A methionine on a helix of the target, the DUF1659 domain-containing protein from Bacillota, lies against three hydrophobic side chains of a 91-residue minibinder.

Target sequence: MAVSKVPQSSRAGIKVQTGVSTAGAPVYRVRSLQNVKAAALDEDVYAVAQAMAALQQHAVVSISRVDEANLVNE

Starting binder: GELEELEWDELFGILAALAEMIKSDDEEAIEEAIEVFEEIAEEEGVEVDERVAEAAKIAIRLVKKGVLDVDKESEFGEGKEKAKEYMKRRQ

Predicted complex (target, then binder):
């Protein structure tokens, strides 16, 4: 029996800096784009994340991708 | 107060729904969707300048390209209903 990985869904995270704490450290917020198709190309996911980030004023620190998958024994 | 958080999630849903509702991806269809987006955003108190309009066009094109699974209505509910309402007004 072999265990295989079955992709389920993906999401993109957009980390922005919203401010600075009273101690002088940067304050971050992560905004998520849900329902990214698992087969979507990284380039396209990055492009849509950048477009959505342009809808807000905070500086983008990073864009990330999270993939979810089931492990099945068939 | 925290308009960017609420508006961002709702705006995303509106853009995704508009991308699903336009019949083509030509420039005229995209411009019509942007006009609807601008009407909705301004009613919600979101300022739509040139930067925001350009970003919305890019987002609509990428949703038409199939980056997002827009069939999951629970993720887009309120924004989707607003997009449908405003598109119907323009018919």

That methionine, Met52, meets Trp8, Phe12 and Leu15 of the binder's first helix. The binder's third helix runs along the target from Asp44 to Leu55, and the loop after it forms backbone hydrogen bonds with target Asn35 and Lys37.

Every structure and outcome here comes from computer prediction, with nothing measured at the bench. All swaps are in the binder, and each mutant is built on and compared with the incumbent, the best design so far.

## Mutant 1: two loops

Problem: Glu4 grazes target His58, and Leu68 rests on target Val36. What do E4L and L68I do?

Solution: Predicted stability is about the same, so the starting design stays. Leu4 finds no steady partner, while Ile68 adds target Asn35. Binder Trp8 and Leu11 also gain contacts, to no net benefit.

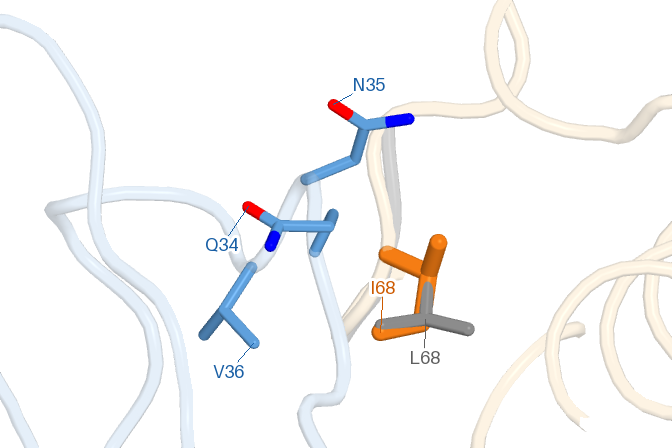
L68I beside target Gln34, Asn35 and Val36, with the old side chain gray, the new one orange and the target blue. Throughout, dashed lines are the polar contacts of just the one model drawn; the discussion ignores those that don't recur across predictions.

## Mutant 2: tryptophans in the third helix

Problem: Ala55 lies on target Ala51, and Leu62 on target Ala47 and Val48. How do A55W and L62W fare?

Solution: The pair is predicted to destabilize the complex and is dropped. The binder cannot be placed reliably, so its contacts are unknown. Two indole rings may be too bulky between closely packed helices.

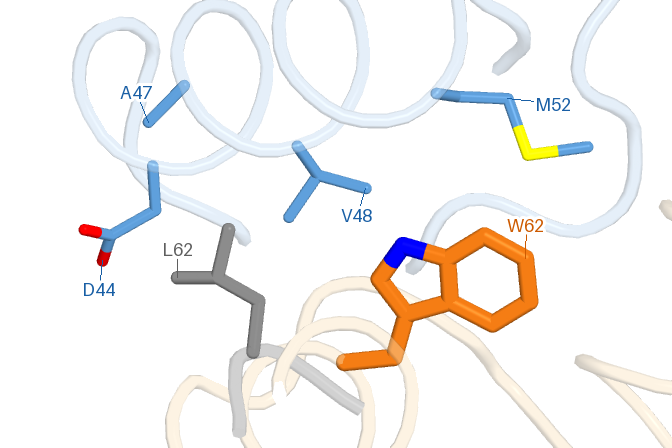
L62W with target Asp44, Ala47, Val48 and Met52.

## Mutant 3: aspartate, glycine and proline

Problem: Glu4 brushes target His58, Leu15 meets target Met52, and Ile58 covers target Ala51. What follows from E4D, L15G and I58P?

Solution: This mutant is predicted to destabilize the complex and is set aside. Its binding position is again uncertain. Glycine and proline both tend to disrupt helices, a plausible cause, though no swap is isolated.

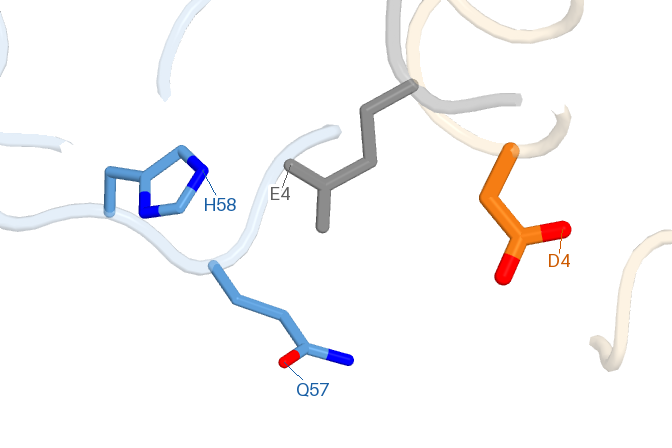
E4D near target Gln57 and His58, with the mutant laid onto the earlier design's pose.

## Mutant 4: lysines and a phenylalanine

Problem: Ala55 touches target Ala51, Leu62 target Ala47 and Val48, and Leu68 target Val36. What about A55K, L62K and L68F?

Solution: The model sees little difference, and the incumbent holds. Lys55 adds target Ala54, and Phe68 spreads onto target Leu33, Asn35 and Val48. Lys62 keeps leucine's contacts and forms a salt bridge with target Asp44, but binder Lys65 loses its own. Flexible lysines apparently fit where the tryptophan pair may not.

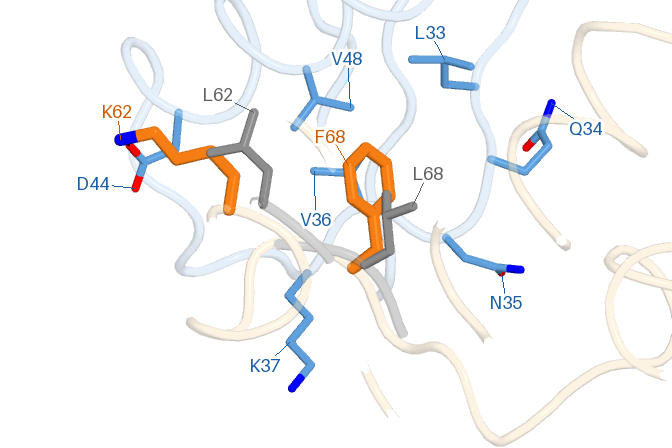
L68F and L62K among target Leu33, Asn35, Val36, Asp44 and Val48.

## Mutant 5: polar groups in the third helix

Problem: Val52 leans on target Leu55, and Ala55 on target Ala51. What comes of V52Q and A55S?

Solution: Together they are predicted to stabilize the complex, and both are kept. Gln52 still lies against target Leu55 and now hydrogen-bonds to its backbone, while Ser55 shifts onto the same leucine. Binder Leu6 gains a backbone hydrogen bond to target Gln56. Glutamine's amide may suit the exposed backbone near this helix's end, though the credit is shared.

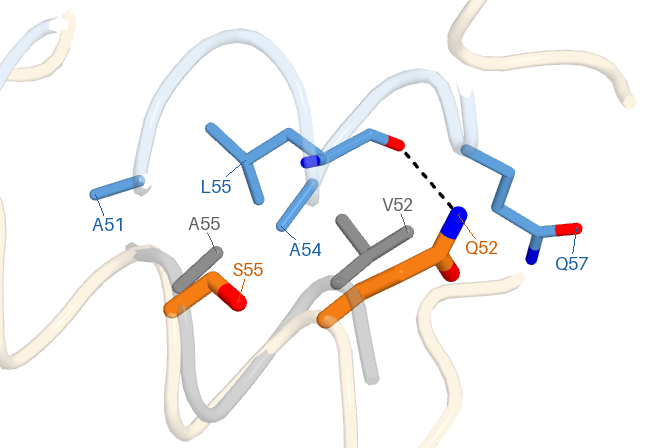
A55S and V52Q beside target Ala51, Ala54, Leu55 and Gln57.

## Mutant 6: a leucine isomer

Problem: Leu68 now contacts target Leu33 and Val36. What does L68I do alone?

Solution: This swap is predicted to stabilize the complex and joins the incumbent. Ile68 trades target Leu33 for Asn35. Binder Trp8 picks up that leucine, Phe76 reaches target Asn35, and Glu4 hydrogen-bonds to target His58, while a few other contacts lapse. Branching near the backbone may suit this extended loop. In mutant 1, E4L or the different background may have masked the benefit.

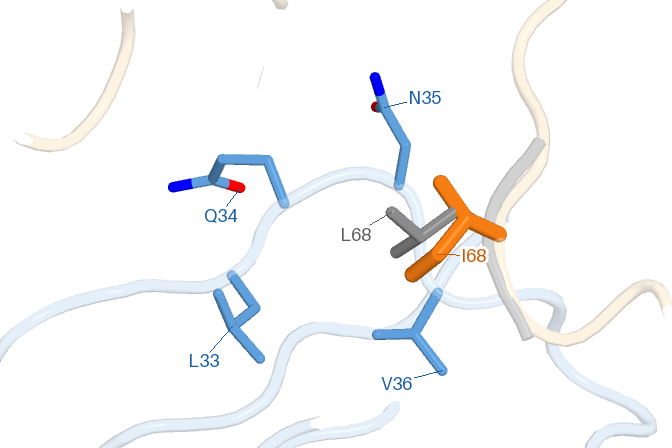
L68I with target Leu33, Gln34, Asn35 and Val36.

## Mutant 7: around the methionine

Problem: Leu11 sits on target Met52 and Leu55, while Ala59 just reaches target Val48, Ala51 and Met52. How do L11I and A59S turn out?

Solution: They are predicted to destabilize the complex, and neither is kept. Ile11 only skims leucine's partners, Ser59 comes no closer than alanine, and binder Glu4 loses its bond to target His58. Looser packing and a hydroxyl in nonpolar surroundings could both contribute.

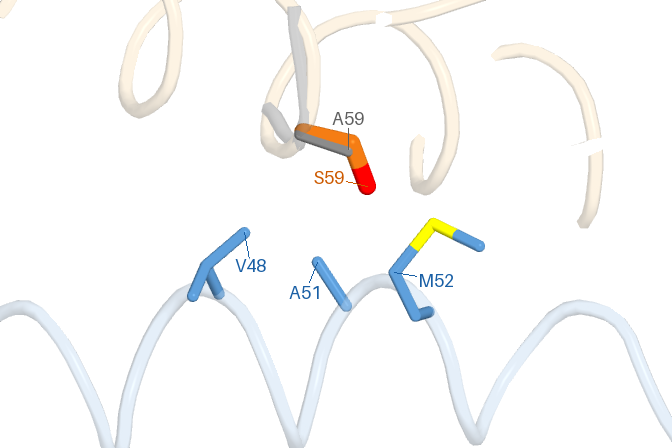
A59S facing target Val48, Ala51 and Met52.

## Mutant 8: a ring and two charges

Problem: Phe12 covers target Leu33 and Met52, and Lys65 forms a salt bridge with target Asp44. Asp69 touches target Lys37 and bonds backbone to backbone with target Asn35. What happens with F12L, K65N and D69Q?

Solution: The trio is predicted to destabilize the complex and is discarded. Leu12 and Gln69 keep the old contacts, but Asn65 loses target Asp44, and binder Phe76 leaves target Asn35. Removing two charges that sit beside opposite ones may be costly, but the swaps cannot be separated.

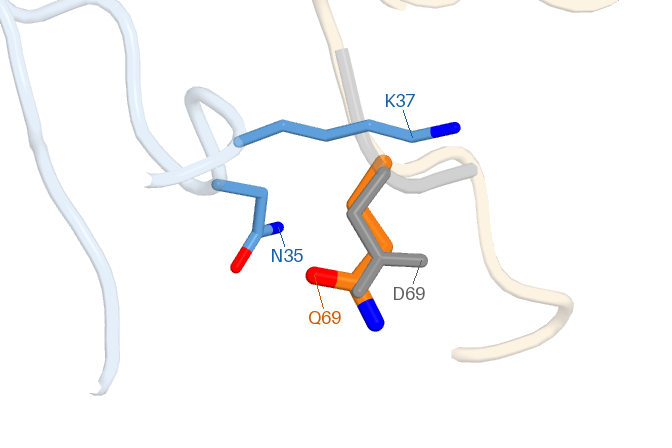
D69Q next to target Asn35 and Lys37.

## Mutant 9: serine and valine

Problem: Glu4 touches target Gln56 and hydrogen-bonds to target His58 and the Gln57 backbone. Ala59 is at the edge of contact with target Val48, Ala51 and Met52. What do E4S and A59V bring?

Solution: The mutant is predicted to stabilize the complex and takes over. Ser4 retains only target Gln56, but Val59 sits firmly against all three of its neighbours. Binder Leu6 regains its bond to target Gln56, while Leu15 leaves target Met52. Valine probably fills a nonpolar gap that alanine and serine leave open, although E4S may also help.

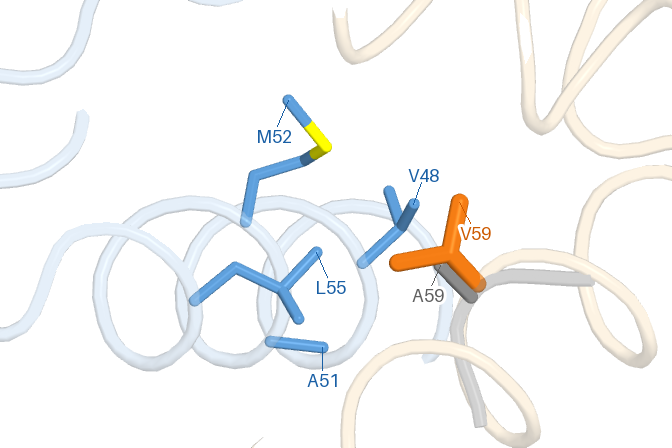
A59V among target Val48, Ala51, Met52 and Leu55.

## Mutant 10: outlying positions

Problem: Glu2 grazes target Gln57, and Ala29 and Lys80 have no lasting target contact. Do E2S, A29D and K80F matter?

Solution: All three are carried forward, since the set is predicted to stabilize the complex. Their own contacts are unchanged and do not explain it. The effect may be indirect: binder Leu3 gains a backbone hydrogen bond to target Gln56, and Phe76 returns to target Asn35.

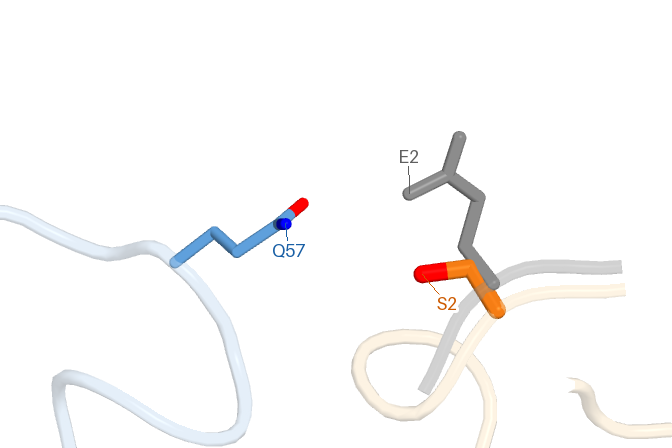
E2S near target Gln57.

## Mutant 11: two glutamates

Problem: Glu7 lightly touches target Arg31 and Gln56, and Glu10 has no steady partner. What is the effect of E7S and E10Y?

Solution: These swaps are predicted to stabilize the complex, giving a new incumbent. Ser7 only brushes target Gln56, and Tyr10 makes no regular contact. Binder Val67 gains target Val48 as Val59 loses it, and Leu11 leaves target Met52. The contacts offer no clear reason for the gain.

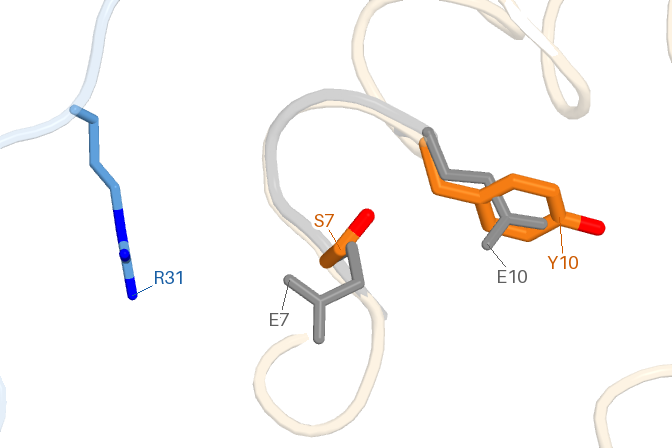
E7S and E10Y with target Arg31.

## Mutant 12: alanine, threonine and methionine

Problem: Ser4 meets target Gln56, Asp49 skims target Gln57, and Ser55 lies on target Leu55. What do S4A, D49T and S55M change?

Solution: Predicted stability hardly moves, so the incumbent remains. Ala4 keeps serine's contact, Thr49 has none, and Met55 extends over target Ala51, Ala54 and Leu55. As with lysine there, broader coverage brings no evident gain.

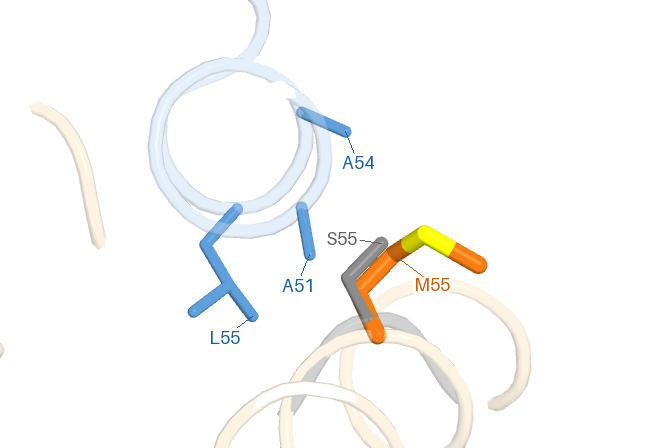
S55M against target Ala51, Ala54 and Leu55.

## Mutant 13: arginine and leucine

Problem: Ser7 grazes target Gln56, and Phe12 covers target Leu33 and Met52. How do S7R and F12L compare?

Solution: The prediction is a tie, and neither is adopted. Both new residues keep the old partners, though binder Trp8 loses target Leu33. Position 12 seems not to need a ring, which makes F12L a less likely culprit in mutant 8.

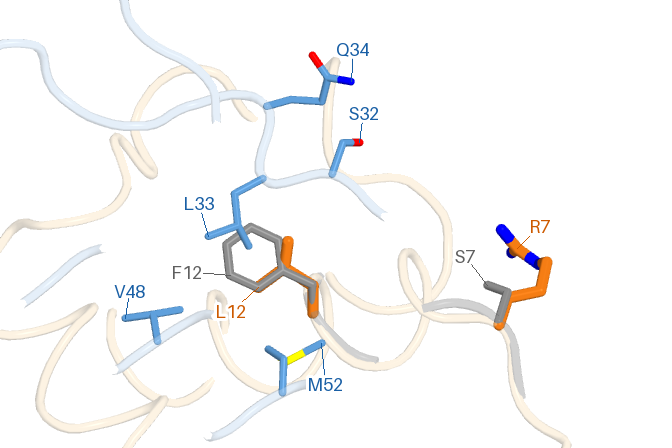
F12L and S7R, with target Leu33, Val48 and Met52 among the residues shown.

## Mutant 14: glycine and aspartate

Problem: Lys65 pairs with target Asp44, and Glu75 rests against target Asn35. What results from K65G and E75D?

Solution: The complex is predicted to be about as stable as before, and the incumbent stays. Gly65 gives up the salt bridge, while Asp75 and the backbone of binder Asp69 each gain a hydrogen bond to target Asn35. Either these offset the loss or the bridge contributes little, so its loss alone may not explain mutant 8.

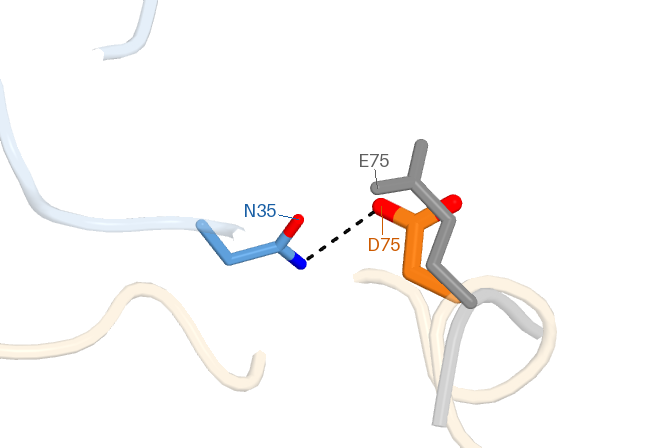
E75D beside target Asn35.

## Mutant 15: two leucines

Problem: Ile58 covers target Ala51, and Lys72 touches target Asn35. What do I58L and K72L do?

Solution: No real change is predicted, and the swaps are left behind. Leu58 covers the same alanine, suggesting that either isomer serves. Leu72 and binder Glu75 both lose target Asn35 at no apparent cost.

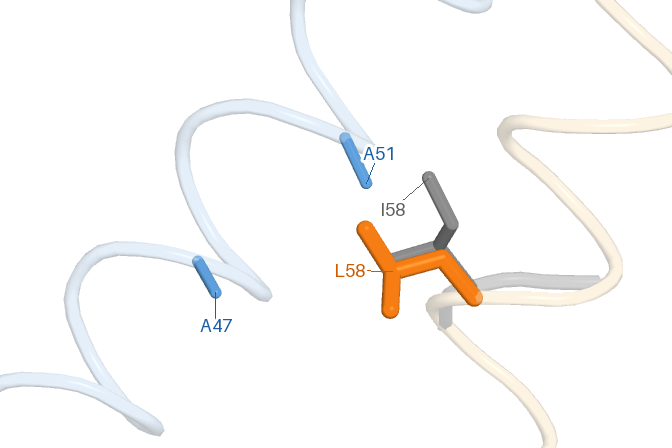
I58L with target Ala47 and Ala51.

## Mutant 16: a tyrosine in the loop

Problem: Val67 nestles against target Asp44, Val45 and Val48 and bonds backbone to backbone with target Lys37. How does V67Y fare?

Solution: This one swap is predicted to destabilize the complex severely and is rejected. Tyr67 keeps the backbone bond but lies on target Ala39 and Ala40 instead. Binder Lys65 stops packing against target Asp44, and Ile68 and Glu75 leave target Asn35. The ring is probably too large for valine's niche and disturbs the surrounding loop.

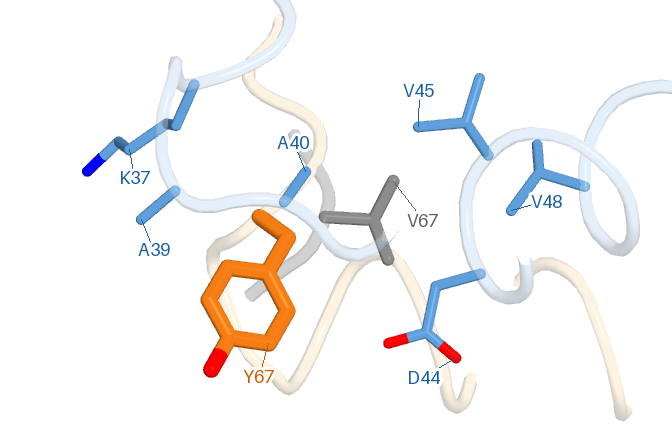
V67Y among target Lys37, Ala39, Ala40, Asp44, Val45 and Val48.

## Mutant 17: arginine, proline and threonine

Problem: Ser2 brushes target Gln57, Ile58 covers target Ala51, and Ile68 meets target Asn35 and Val36. What follows from S2R, I58P and I68T?

Solution: The combination is predicted to destabilize the complex greatly, so the incumbent stands. Arg2 has no steady partner, and Thr68 only skims target Gln34 through Lys37. Pro58 still touches target Ala51 but, lacking a backbone NH, may strain its helix. Threonine is branched like isoleucine, yet smaller and polar, so lost hydrophobic packing may share the blame.

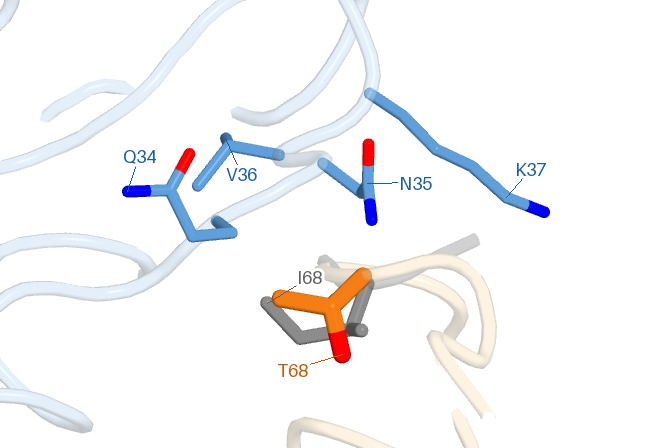
I68T alongside target Gln34, Asn35, Val36 and Lys37.

## Mutant 18: isoleucine and aspartate

Problem: Phe12 lies on target Leu33 and Met52, and Glu75 on target Asn35. What about F12I and E75D?

Solution: Predicted stability stays level, and neither is kept. Ile12 retains both partners, and Asp75 again hydrogen-bonds to target Asn35. Binder Trp8 loses target Ala53, and Ile68 loses target Val36, so small gains and losses may cancel.

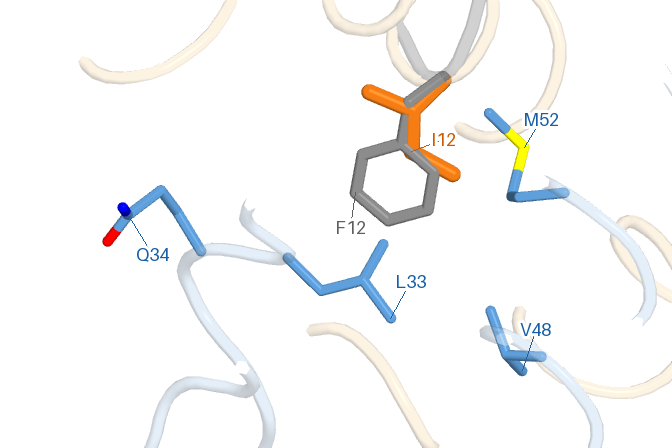
F12I with target Leu33, Gln34, Val48 and Met52.

## What the target wants

The overall best is mutant 11, carrying E2S, E4S, E7S, E10Y, A29D, V52Q, A55S, A59V, L68I and K80F. It is predicted to form a far more stable complex than the starting design, with a confidently modelled interface.

Final binder: GSLSELSWDYLFGILAALAEMIKSDDEEDIEEAIEVFEEIAEEEGVEVDERQAESAKIVIRLVKKGVIDVDKESEFGEGFEKAKEYMKRRQ

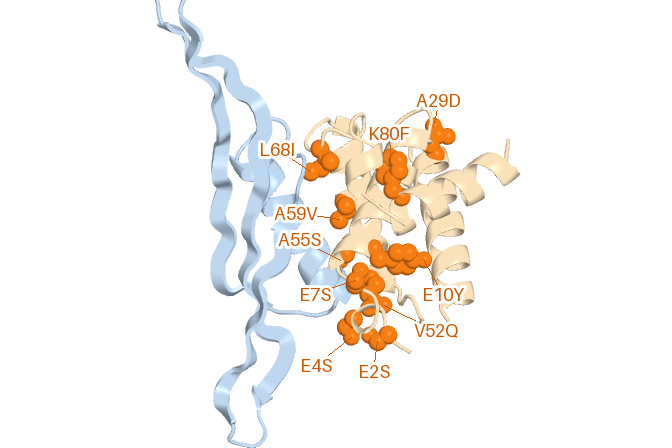
The final complex, with the target pale blue, the binder pale orange and side chains that differ from the start as orange spheres.

The predictions favor a hydrophobic cover over target Leu33, Ala51, Met52 and Leu55. In the binder, that means Trp8, which was never swapped, Leu11, and phenylalanine, leucine or isoleucine at 12. It also means isoleucine or leucine at 58 and valine at 59, though the valine was only tested alongside another swap.

The evidence from single swaps lies in the binder loop beside target Asn35 to Lys37, where the models favor compact, branched, nonpolar Val67 and Ile68. At the other end of the site, the favored design hydrogen-bonds to the target Leu55 backbone through Gln52, and to target Gln56 through the backbones of Leu3 and Leu6. Binder position 55 accepts several side chains, and Lys65 and Lys72 appear replaceable.

The predictions argue most directly against tyrosine at binder position 67. From combined swaps, they also caution against paired tryptophans at 55 and 62, proline or glycine within the contacting helices, and small polar residues at 59 or 68.